# A nanobody against a Rhodococcus MmcQ/YjbR family protein

A phenylalanine on a loop was the most distinctive residue of this site, offering an aromatic ring for a binder to gather around. The target was an MmcQ/YjbR family DNA-binding protein from Rhodococcus, possibly a single domain of it, and the binder was a nanobody of 120 residues. All structures and effects here were computed, with each outcome resting on a prediction of the interface and none on measurement.

Target sequence: MHAHCAALPDAELTHPFGPETSVYKTGGKIFAVLGAGDDGNDRLTLKCAPEHAEVLVGEHTHIVPGYHMNKRHWVTIRLDGDVPDGLVEDLIEESHALVHRKRGAR

Starting nanobody: QVQLQESGGGLVQAGGSLRLSCAASGSLLNILKMGWYRQAPGKQRELVAAIIIFGRTNYANSVKGRFTISRDNAANTVYLQMNSLKPEDTAVYYCNVYLEGPDGGTEDYWGQGTQVTVSS

A model of the two together, with the target as the first chain:
Amino acid sequence: MHAHCAALPDAELTHPFGPETSVYKTGGKIFAVLGAGDDGNDRLTLKCAPEHAEVLVGEHTHIVPGYHMNKRHWVTIRLDGDVPDGLVEDLIEESHALVHRKRGAR
Amino acid sequence: QVQLQESGGGLVQAGGSLRLSCAASGSLLNILKMGWYRQAPGKQRELVAAIIIFGRTNYANSVKGRFTISRDNAANTVYLQMNSLKPEDTAVYYCNVYLEGPDGGTEDYWGQGTQVTVSS
Repeated sequence: MHAHCAALPDAELTHPFGPETSVYKTGGKIFAVLGAGDDGNDRLTLKCAPEHAEVLVGEHTHIVPGYHMNKRHWVTIRLDGDVPDGLVEDLIEESHALVHRKRGAR
Repeated sequence: QVQLQESGGGLVQAGGSLRLSCAASGSLLNILKMGWYRQAPGKQRELVAAIIIFGRTNYANSVKGRFTISRDNAANTVYLQMNSLKPEDTAVYYCNVYLEGPDGGTEDYWGQGTQVTVSS
């Protein structure tokens, strides 16, 4: 999932907590956080529209409201679960679009 | 605006225990890290312990096995349980919060510091 995040327009990779936690930004704003949890399994936190986040959390055991984030606007995906890679990639693109669109104050 | 309220410092004999707490309040959107740094006279400020997004913890090697960081997410409060204290642990301890601010950028906040003094 790192390569997919890095390939998006104006994506900037940062490591404010050391090399094991990747914070992806566009225009200085976070769209993805990728790293291992306290159980050693990788997690990905993404920005998501509240209505879409509610559906995802309801439909997927391994998608939960954002950990330590605004729970109505962020979801956390367990990457060791059964969430399809195609869905994860779509959600990464959606998160980036939500954040990147706001840069233009549109 | 974020405000940090630190407590729990003081004077303790070697081998003793202290518990620090730091409560964050104000415009809190997304807290990515909460933790503790310390600075002894004539030394650089150093990380002691942090708890970061997804619950992972980082400890300085000098405190592993003696100090425990924990977090109450509902209260936005971080705790540092300091056991088996040594004179070398004497320092000013600073609470640190790293968060996503209202404009979507990241921001770092620091407490004013609390003195911990460990007598031999």

Numbering runs sequentially along each chain, with no antibody scheme. In the starting model, all three CDRs met that phenylalanine, the target's F17. CDR1 also lay against the target's H68–N70 loop, CDR2 reached the strands carrying V33 and T45, and CDR3 ran past K25 and I30. Each candidate was made from the running best and compared with it, and all substitutions were in the nanobody.

## Around the target's F17 and M69

Candidate 1 changed L to M at position 29, which grazed the target's M69 and N70, and I to W at position 52, which rested against F17. The modelled interaction got much weaker, and no reliable pose emerged. Tryptophan may have been too bulky beside F17, though its effect was not separated from that of the methionine.

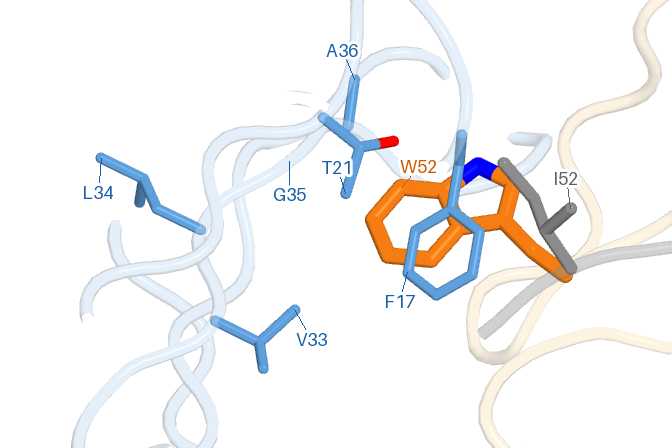
I to W at position 52 near target F17, T21 and V33, with the old side chain gray, the new one orange and target residues blue. Dashes in these pictures mark polar contacts in a single prediction; the description keeps to bonds found in a majority of the models.

Candidate 2 combined I to E at position 31, L to V at 32, F to H at 54 and G to I at 104. The binder's I31 had a backbone hydrogen bond with target H68, L32 touched F17 and M69, F54 lay across V33, G35, R43 and T45, and G104 skimmed G28–I30. These substitutions were predicted to impair binding severely, leaving the placement uncertain. Reduced nonpolar surface at 32 and 54 was one plausible cause.

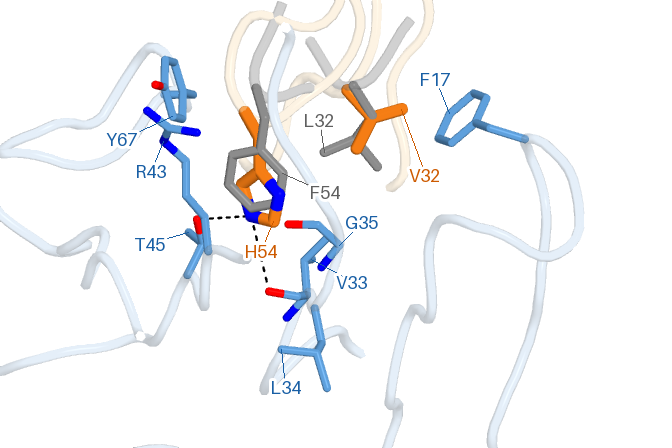
F to H at position 54 and L to V at 32, with target F17, V33, R43 and T45.

Candidate 3 altered residues on or near the target's F17: L to T at position 32, I to P at 52, N to H at 58 and Y to F at 98. The asparagine only brushed the ring, while the others sat against it. The modelled interaction weakened greatly, with no dependable pose. Threonine and proline probably covered the ring less well, and proline could also have distorted CDR2.

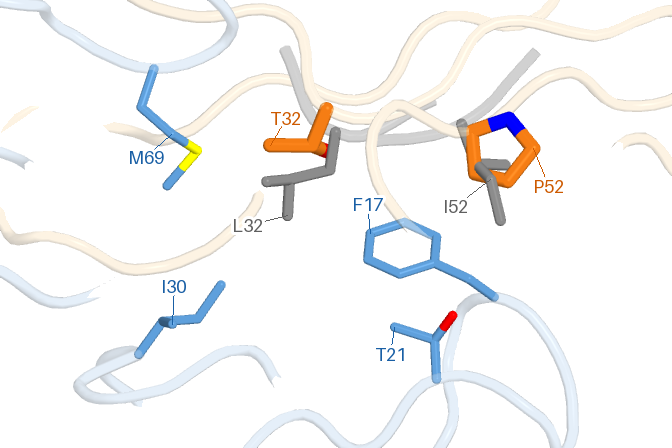
L to T at position 32 and I to P at 52, with target F17, I30 and M69.

Candidate 4 paired L to V at position 32, against the target's F17 and M69, with D to M at 103, which lightly touched target K29. A large loss of binding was predicted, and the nanobody could not be placed with confidence. Valine may have fallen short of leucine's partners, while methionine removed a negative charge near a lysine.

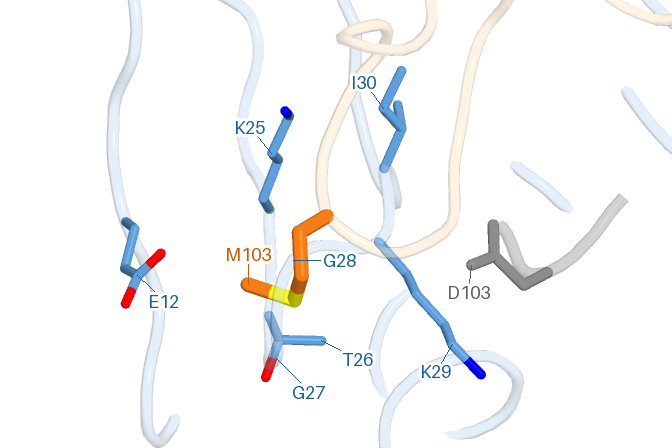
D to M at position 103, laid onto the earlier pose, near target K25, K29 and I30.

## CDR2 and the neighbouring loops

Candidate 5 made L to E at position 29, G to N at 55 and R to Q at 56. The first two had only slight contacts, but the binder's R56 formed a salt bridge with target E20 and a hydrogen bond with T21. The modelled interaction stayed about the same, and the starting design remained the running best. Q56 merely grazed target A36–D38, and the binder's F54 lost its contacts with G35, D38 and R43. New links, from binder K33 to the target's P16 backbone and binder E100 to target K47, may have compensated. The arginine's salt bridge thus appeared dispensable.

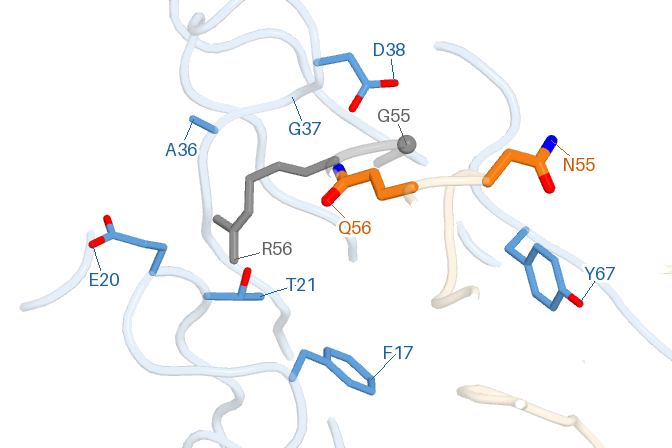
R to Q at position 56 and G to N at 55, with target E20, T21 and D38.

Candidate 6 carried L to F at position 29, I to T at 52, F to L at 54 and G to D at 104. Positions 29 and 104 were peripheral, whereas 52 met the target's F17 and 54 covered its strands. The set was predicted to impair binding and gave no trustworthy pose. Smaller side chains at both CDR2 positions may have left gaps.

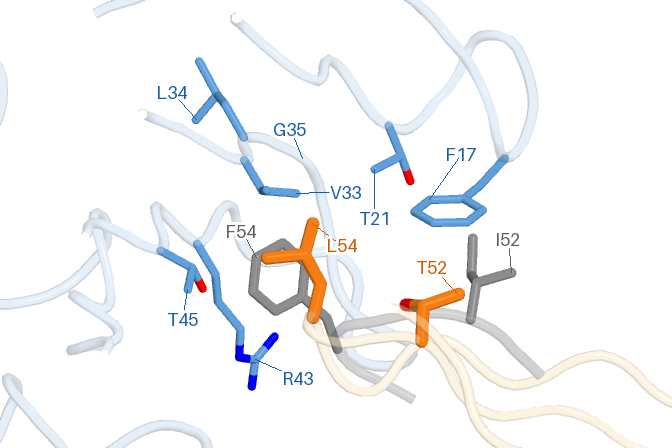
F to L at position 54 and I to T at 52, with target F17, V33 and T45.

Candidate 7 introduced I to L at position 31, whose backbone bonded to target H68, along with G to K at 55 and G to F at 104. The glycines lay lightly against target D38 and Y67, and G28–I30, respectively. The modelled interaction became far weaker, without a settled pose. Glycine permits backbone angles that other residues resist, so loop shape may have suffered.

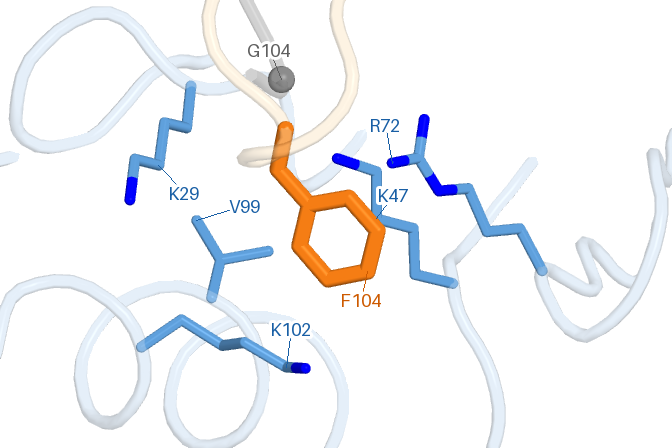
G to F at position 104, with target K29, K47 and R72.

Candidate 8 changed L to F at position 32, I to L at 52, R to S at 56 and P to G at 102. The first two touched the target's F17, the arginine held E20 and T21, and the proline had no lasting contact. Predicted binding was impaired, and the pose was unresolved. Leucine's different branching may have fitted poorly at 52, but no single cause could be assigned.

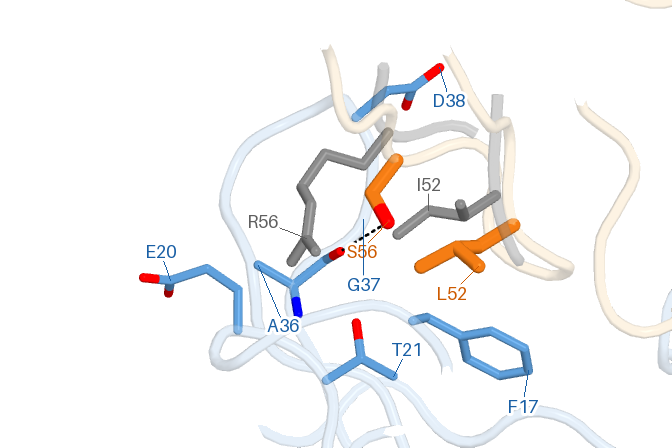
R to S at position 56 and I to L at 52, with target F17, E20 and T21.

Candidate 9 tried I to N at position 53, Y to R at 98 and G to L at 105. The isoleucine had rested on the target's V33 and M69, the tyrosine on P16 and F17, and the glycine faintly on G28 and K29. The modelled interaction got markedly weaker, with no credible placement. Putting polar groups against two nonpolar patches was the likeliest cost.

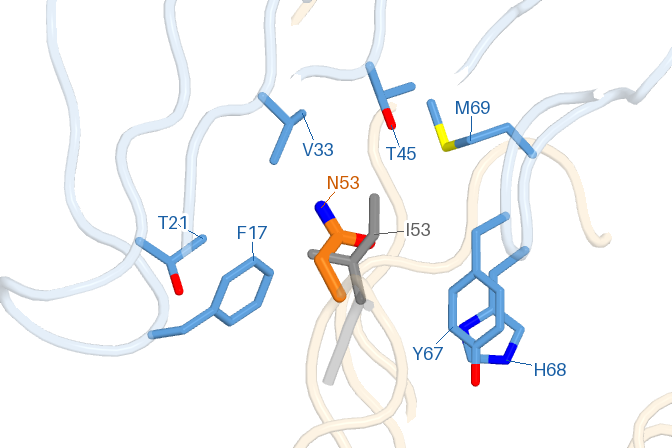
I to N at position 53, laid onto the earlier pose, with target F17, V33 and M69.

Candidate 10 comprised N to D at position 30, I to V at 31 and I to F at 52. The binder's N30 touched target M69 and hydrogen-bonded to the N70 backbone, I31 bonded to H68, and I52 met F17. This was predicted to impair binding heavily, and no firm pose resulted. Aspartate lacks asparagine's side-chain hydrogen-bond donor, and the added ring at 52 may have crowded F17.

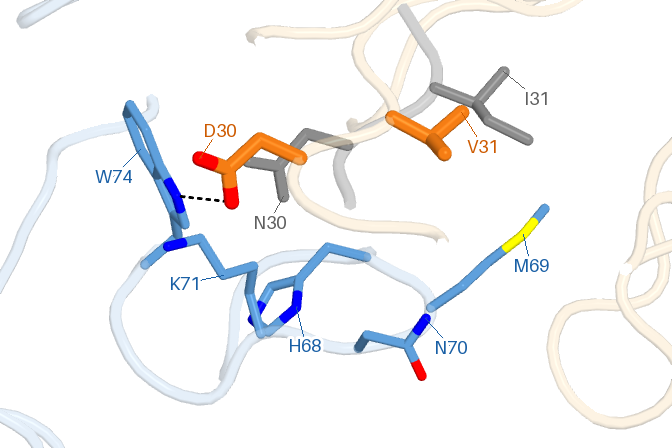
N to D at position 30 and I to V at 31, with target H68, M69 and N70.

## CDR2 and CDR3 at the edges of the site

Candidate 11 made R to H at position 56, E to A at 100 and T to W at 106. Besides the arginine's links to target E20 and T21, this affected the glutamate's slight contact with I30 and W74, and the threonine, which touched I30 and hydrogen-bonded to K25. The modelled interaction weakened, and the pose was uncertain. Tryptophan may not have fitted the space that threonine had filled.

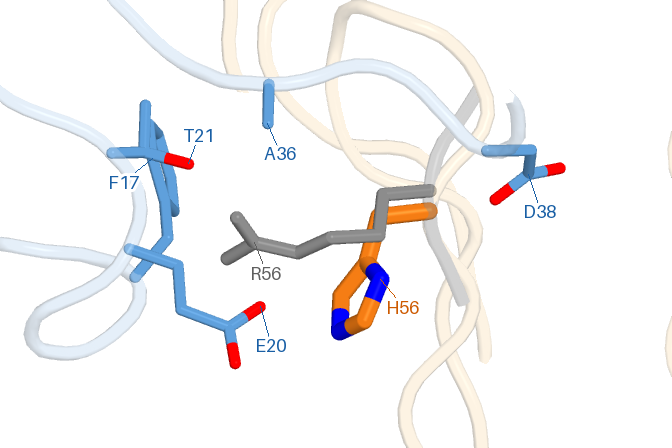
R to H at position 56, with target E20, T21 and D38.

Candidate 12 joined N to K at position 58, which grazed the target's F17, with P to G at 102, which had no persistent partner. The pair was predicted to improve binding and became the running best. K58 still only brushed F17, but the G102 backbone hydrogen-bonded to target K47, and the binder's D103 gained a salt bridge with target K29. Binder I31 and F54 added contacts with H68 and L44, respectively, while T106 lost its bond to K25. Removing proline may have let CDR3 settle toward the target's lysines, although neither substitution was isolated.

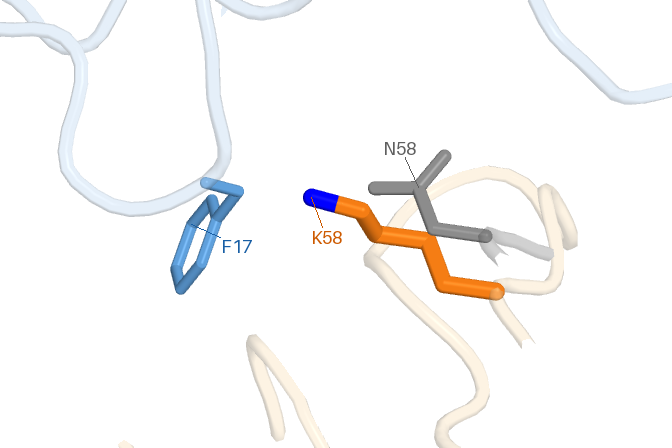
N to K at position 58, with target F17.

Candidate 13 changed L to F at position 32 and K to P at 33, both of which lay against the target's F17. The modelled interaction got drastically weaker, and no convincing pose remained. Proline was a reasonable suspect, since it removes a backbone hydrogen-bond donor where CDR1 enters a strand.

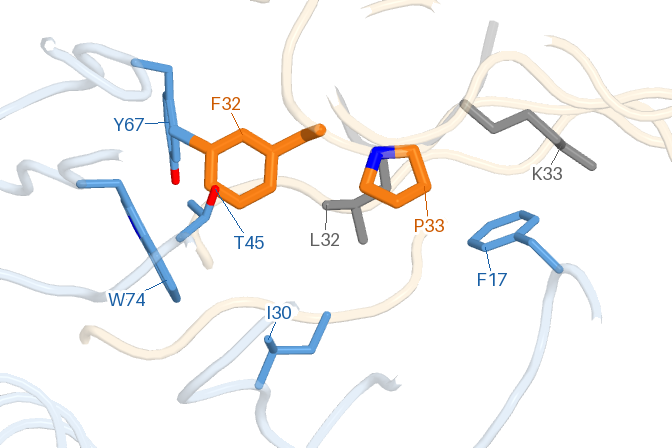
L to F at position 32 and K to P at 33, with target F17, I30 and W74.

Candidate 14 carried F to W at position 54, R to I at 56, G to L at 101 and T to V at 106. The phenylalanine spanned the target's V33–G35, R43–T45 and T76, the arginine engaged E20 and T21, the glycine had no stable contact, and the threonine touched I30. The modelled interaction got stronger, making this the running best. W54 reached target T21 and Y67 and hydrogen-bonded to T45, which phenylalanine's side chain could not do. I56 settled on G37 and D38, and the binder's K58 took over the salt bridge with E20. V106 kept target I30, and L101 found no partner. The indole's breadth and polar NH probably suited this partly polar surface, though the gain belonged to the whole set.

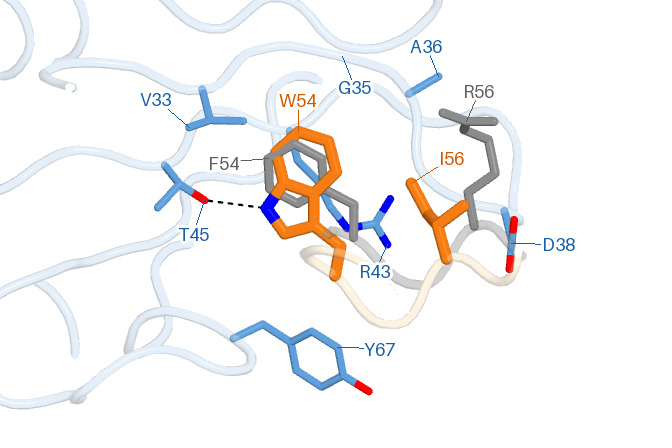
F to W at position 54 and R to I at 56, with target V33, D38, R43 and T45.

## CDR1 and the loops along the rim

Candidate 15 made N to S at position 30, L to F at 32 and G to L at 105. The asparagine had bonded to the target's N70 backbone, the leucine touched F17, and the glycine skimmed G28 and K29. Binding was predicted to improve, and all three substitutions were carried forward. The binder's F32 contacted target F17, I30, M69 and W74, apparently filling a nonpolar hollow. S30 touched M69 and hydrogen-bonded to W74, while L105 lay on G28 and K29. Binder E100 gained a salt bridge with target K47, as the G102 bond and D103 salt bridge disappeared. F32 and L105 had both appeared in weaker candidates, so their value may have depended on the accompanying residues.

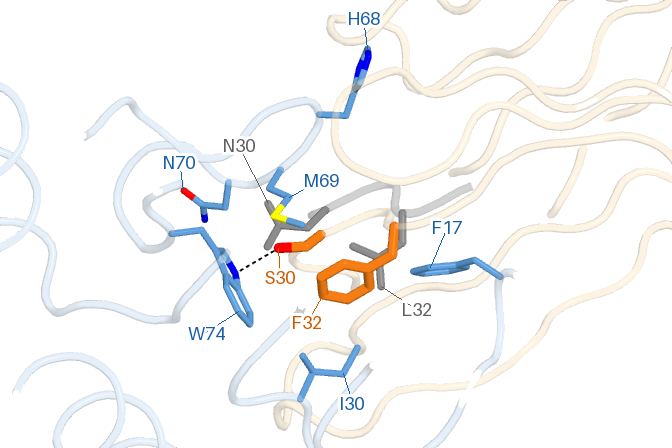
L to F at position 32 and N to S at 30, with target F17, I30, M69 and W74.

Candidate 16 tested L to S at position 29, which brushed target N70, and K to S at 33, which rested on F17. The modelled interaction became much weaker. S33 still touched F17, but the pose shifted: the binder's F32 left that ring, S30 lost M69 and W74, and framework Y37 and L47 met the target's P16 and F17 instead. The longer original side chains may have helped hold CDR1 in register.

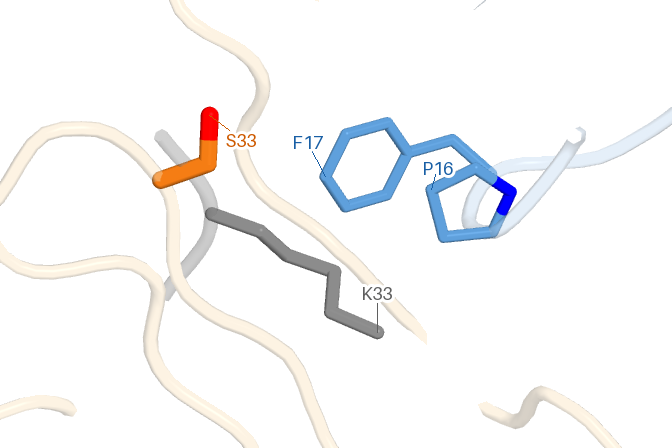
K to S at position 33, with target P16 and F17.

Candidate 17 combined L to G at position 29, G to P at 55, D to S at 103 and G to L at 104. The aspartate's backbone bonded to target K29, while the others made only glancing contacts, with N70, with D38 and H68, and with G28 and K29. A steep drop in binding was predicted, with no reliable pose. These sparse contacts did not explain it, though altered flexibility in all three CDRs might have.

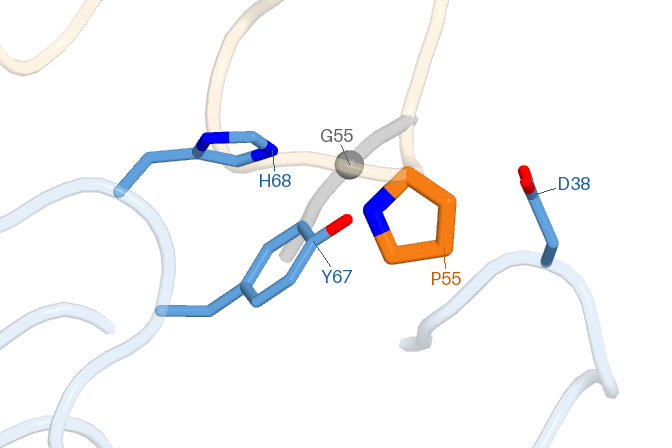
G to P at position 55, laid onto the earlier pose, with target D38, Y67 and H68.

Candidate 18 changed L to F at position 29, F to Y at 32 and G to H at 104. Positions 29 and 104 sat at the margins, while F32 lay among the target's F17, I30, M69 and W74. The modelled interaction weakened sharply, and the placement was doubtful. Tyrosine's hydroxyl may have been unwelcome in that hollow, although either companion could have contributed.

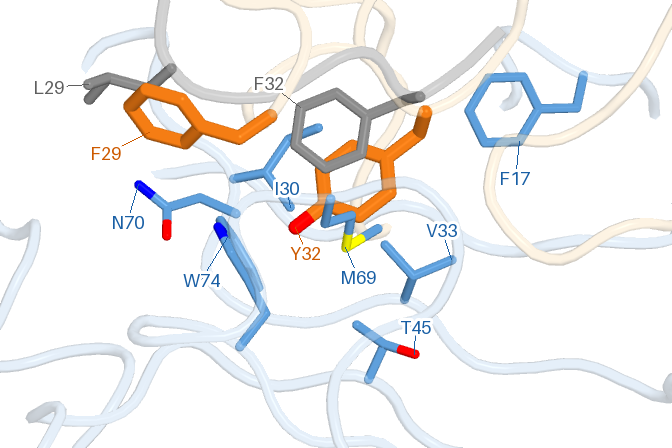
F to Y at position 32 and L to F at 29, laid onto the earlier pose, with target F17, M69 and W74.

Candidate 19 made W to F at position 54, I to R at 56, G to P at 102 and L to V at 105. The tryptophan had covered the target's strands and bonded to T45, the isoleucine lay on G37 and D38, the glycine had no regular partner, and the leucine met G28 and K29. The substitutions were predicted to impair binding greatly. F54 stayed on the strands but lacked the T45 bond, R56 barely reached E20, P102 found no partner, and V105 only grazed G28 and K29. Looser packing in both loops probably outweighed a new backbone bond from binder T57 to target D38.

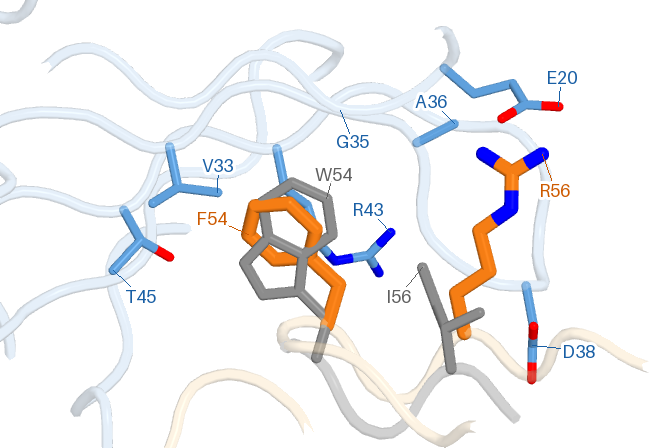
W to F at position 54 and I to R at 56, with target E20, V33, D38 and T45.

## What the target wants

Candidate 15 was the best overall. Its modelled interaction was far stronger than that of the starting design, and its interface was predicted with moderate confidence.

Final nanobody: QVQLQESGGGLVQAGGSLRLSCAASGSLLSIFKMGWYRQAPGKQRELVAAIIIWGITKYANSVKGRFTISRDNAANTVYLQMNSLKPEDTAVYYCNVYLELGDGLVEDYWGQGTQVTVSS

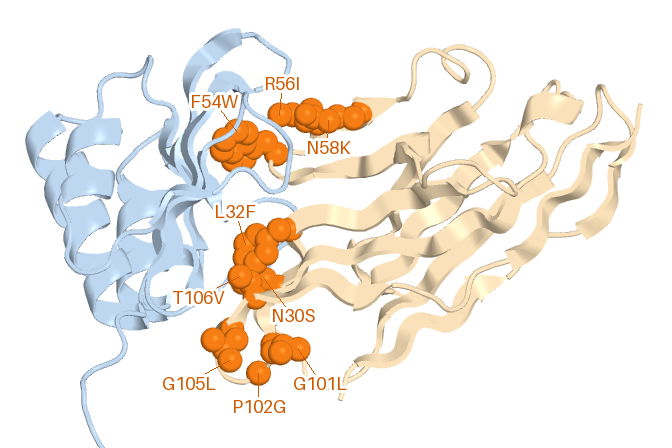
The final complex, with the target pale blue, the binder pale orange and side chains that differ from the start as orange spheres.

The predictions favored surrounding the target's F17 with the binder's F32, K33, I52, I53 and Y98, using aromatic rings, branched aliphatic groups and the lysine's long stem. Position 32 did best with a plain phenyl ring that also reached target I30, M69 and W74, beside a small polar residue at 30. On the strands, the preference was tryptophan at 54, able both to cover the surface and to bond with target T45, with isoleucine at 56 and lysine at 58. In CDR3, the favored combination was glutamate at 100 facing target K47, glycine at 102, and leucine and valine at 105 and 106 against target G28–I30.

The predictions argued against replacing the binder's I52 or G104, since every candidate that did so was weaker. They also disfavored smaller or hydroxyl-bearing replacements at 32, polar replacements at 53 and 98, and proline at 33 or 55. No substitution was tested alone, so these preferences applied to combinations, and any real binding remained untested.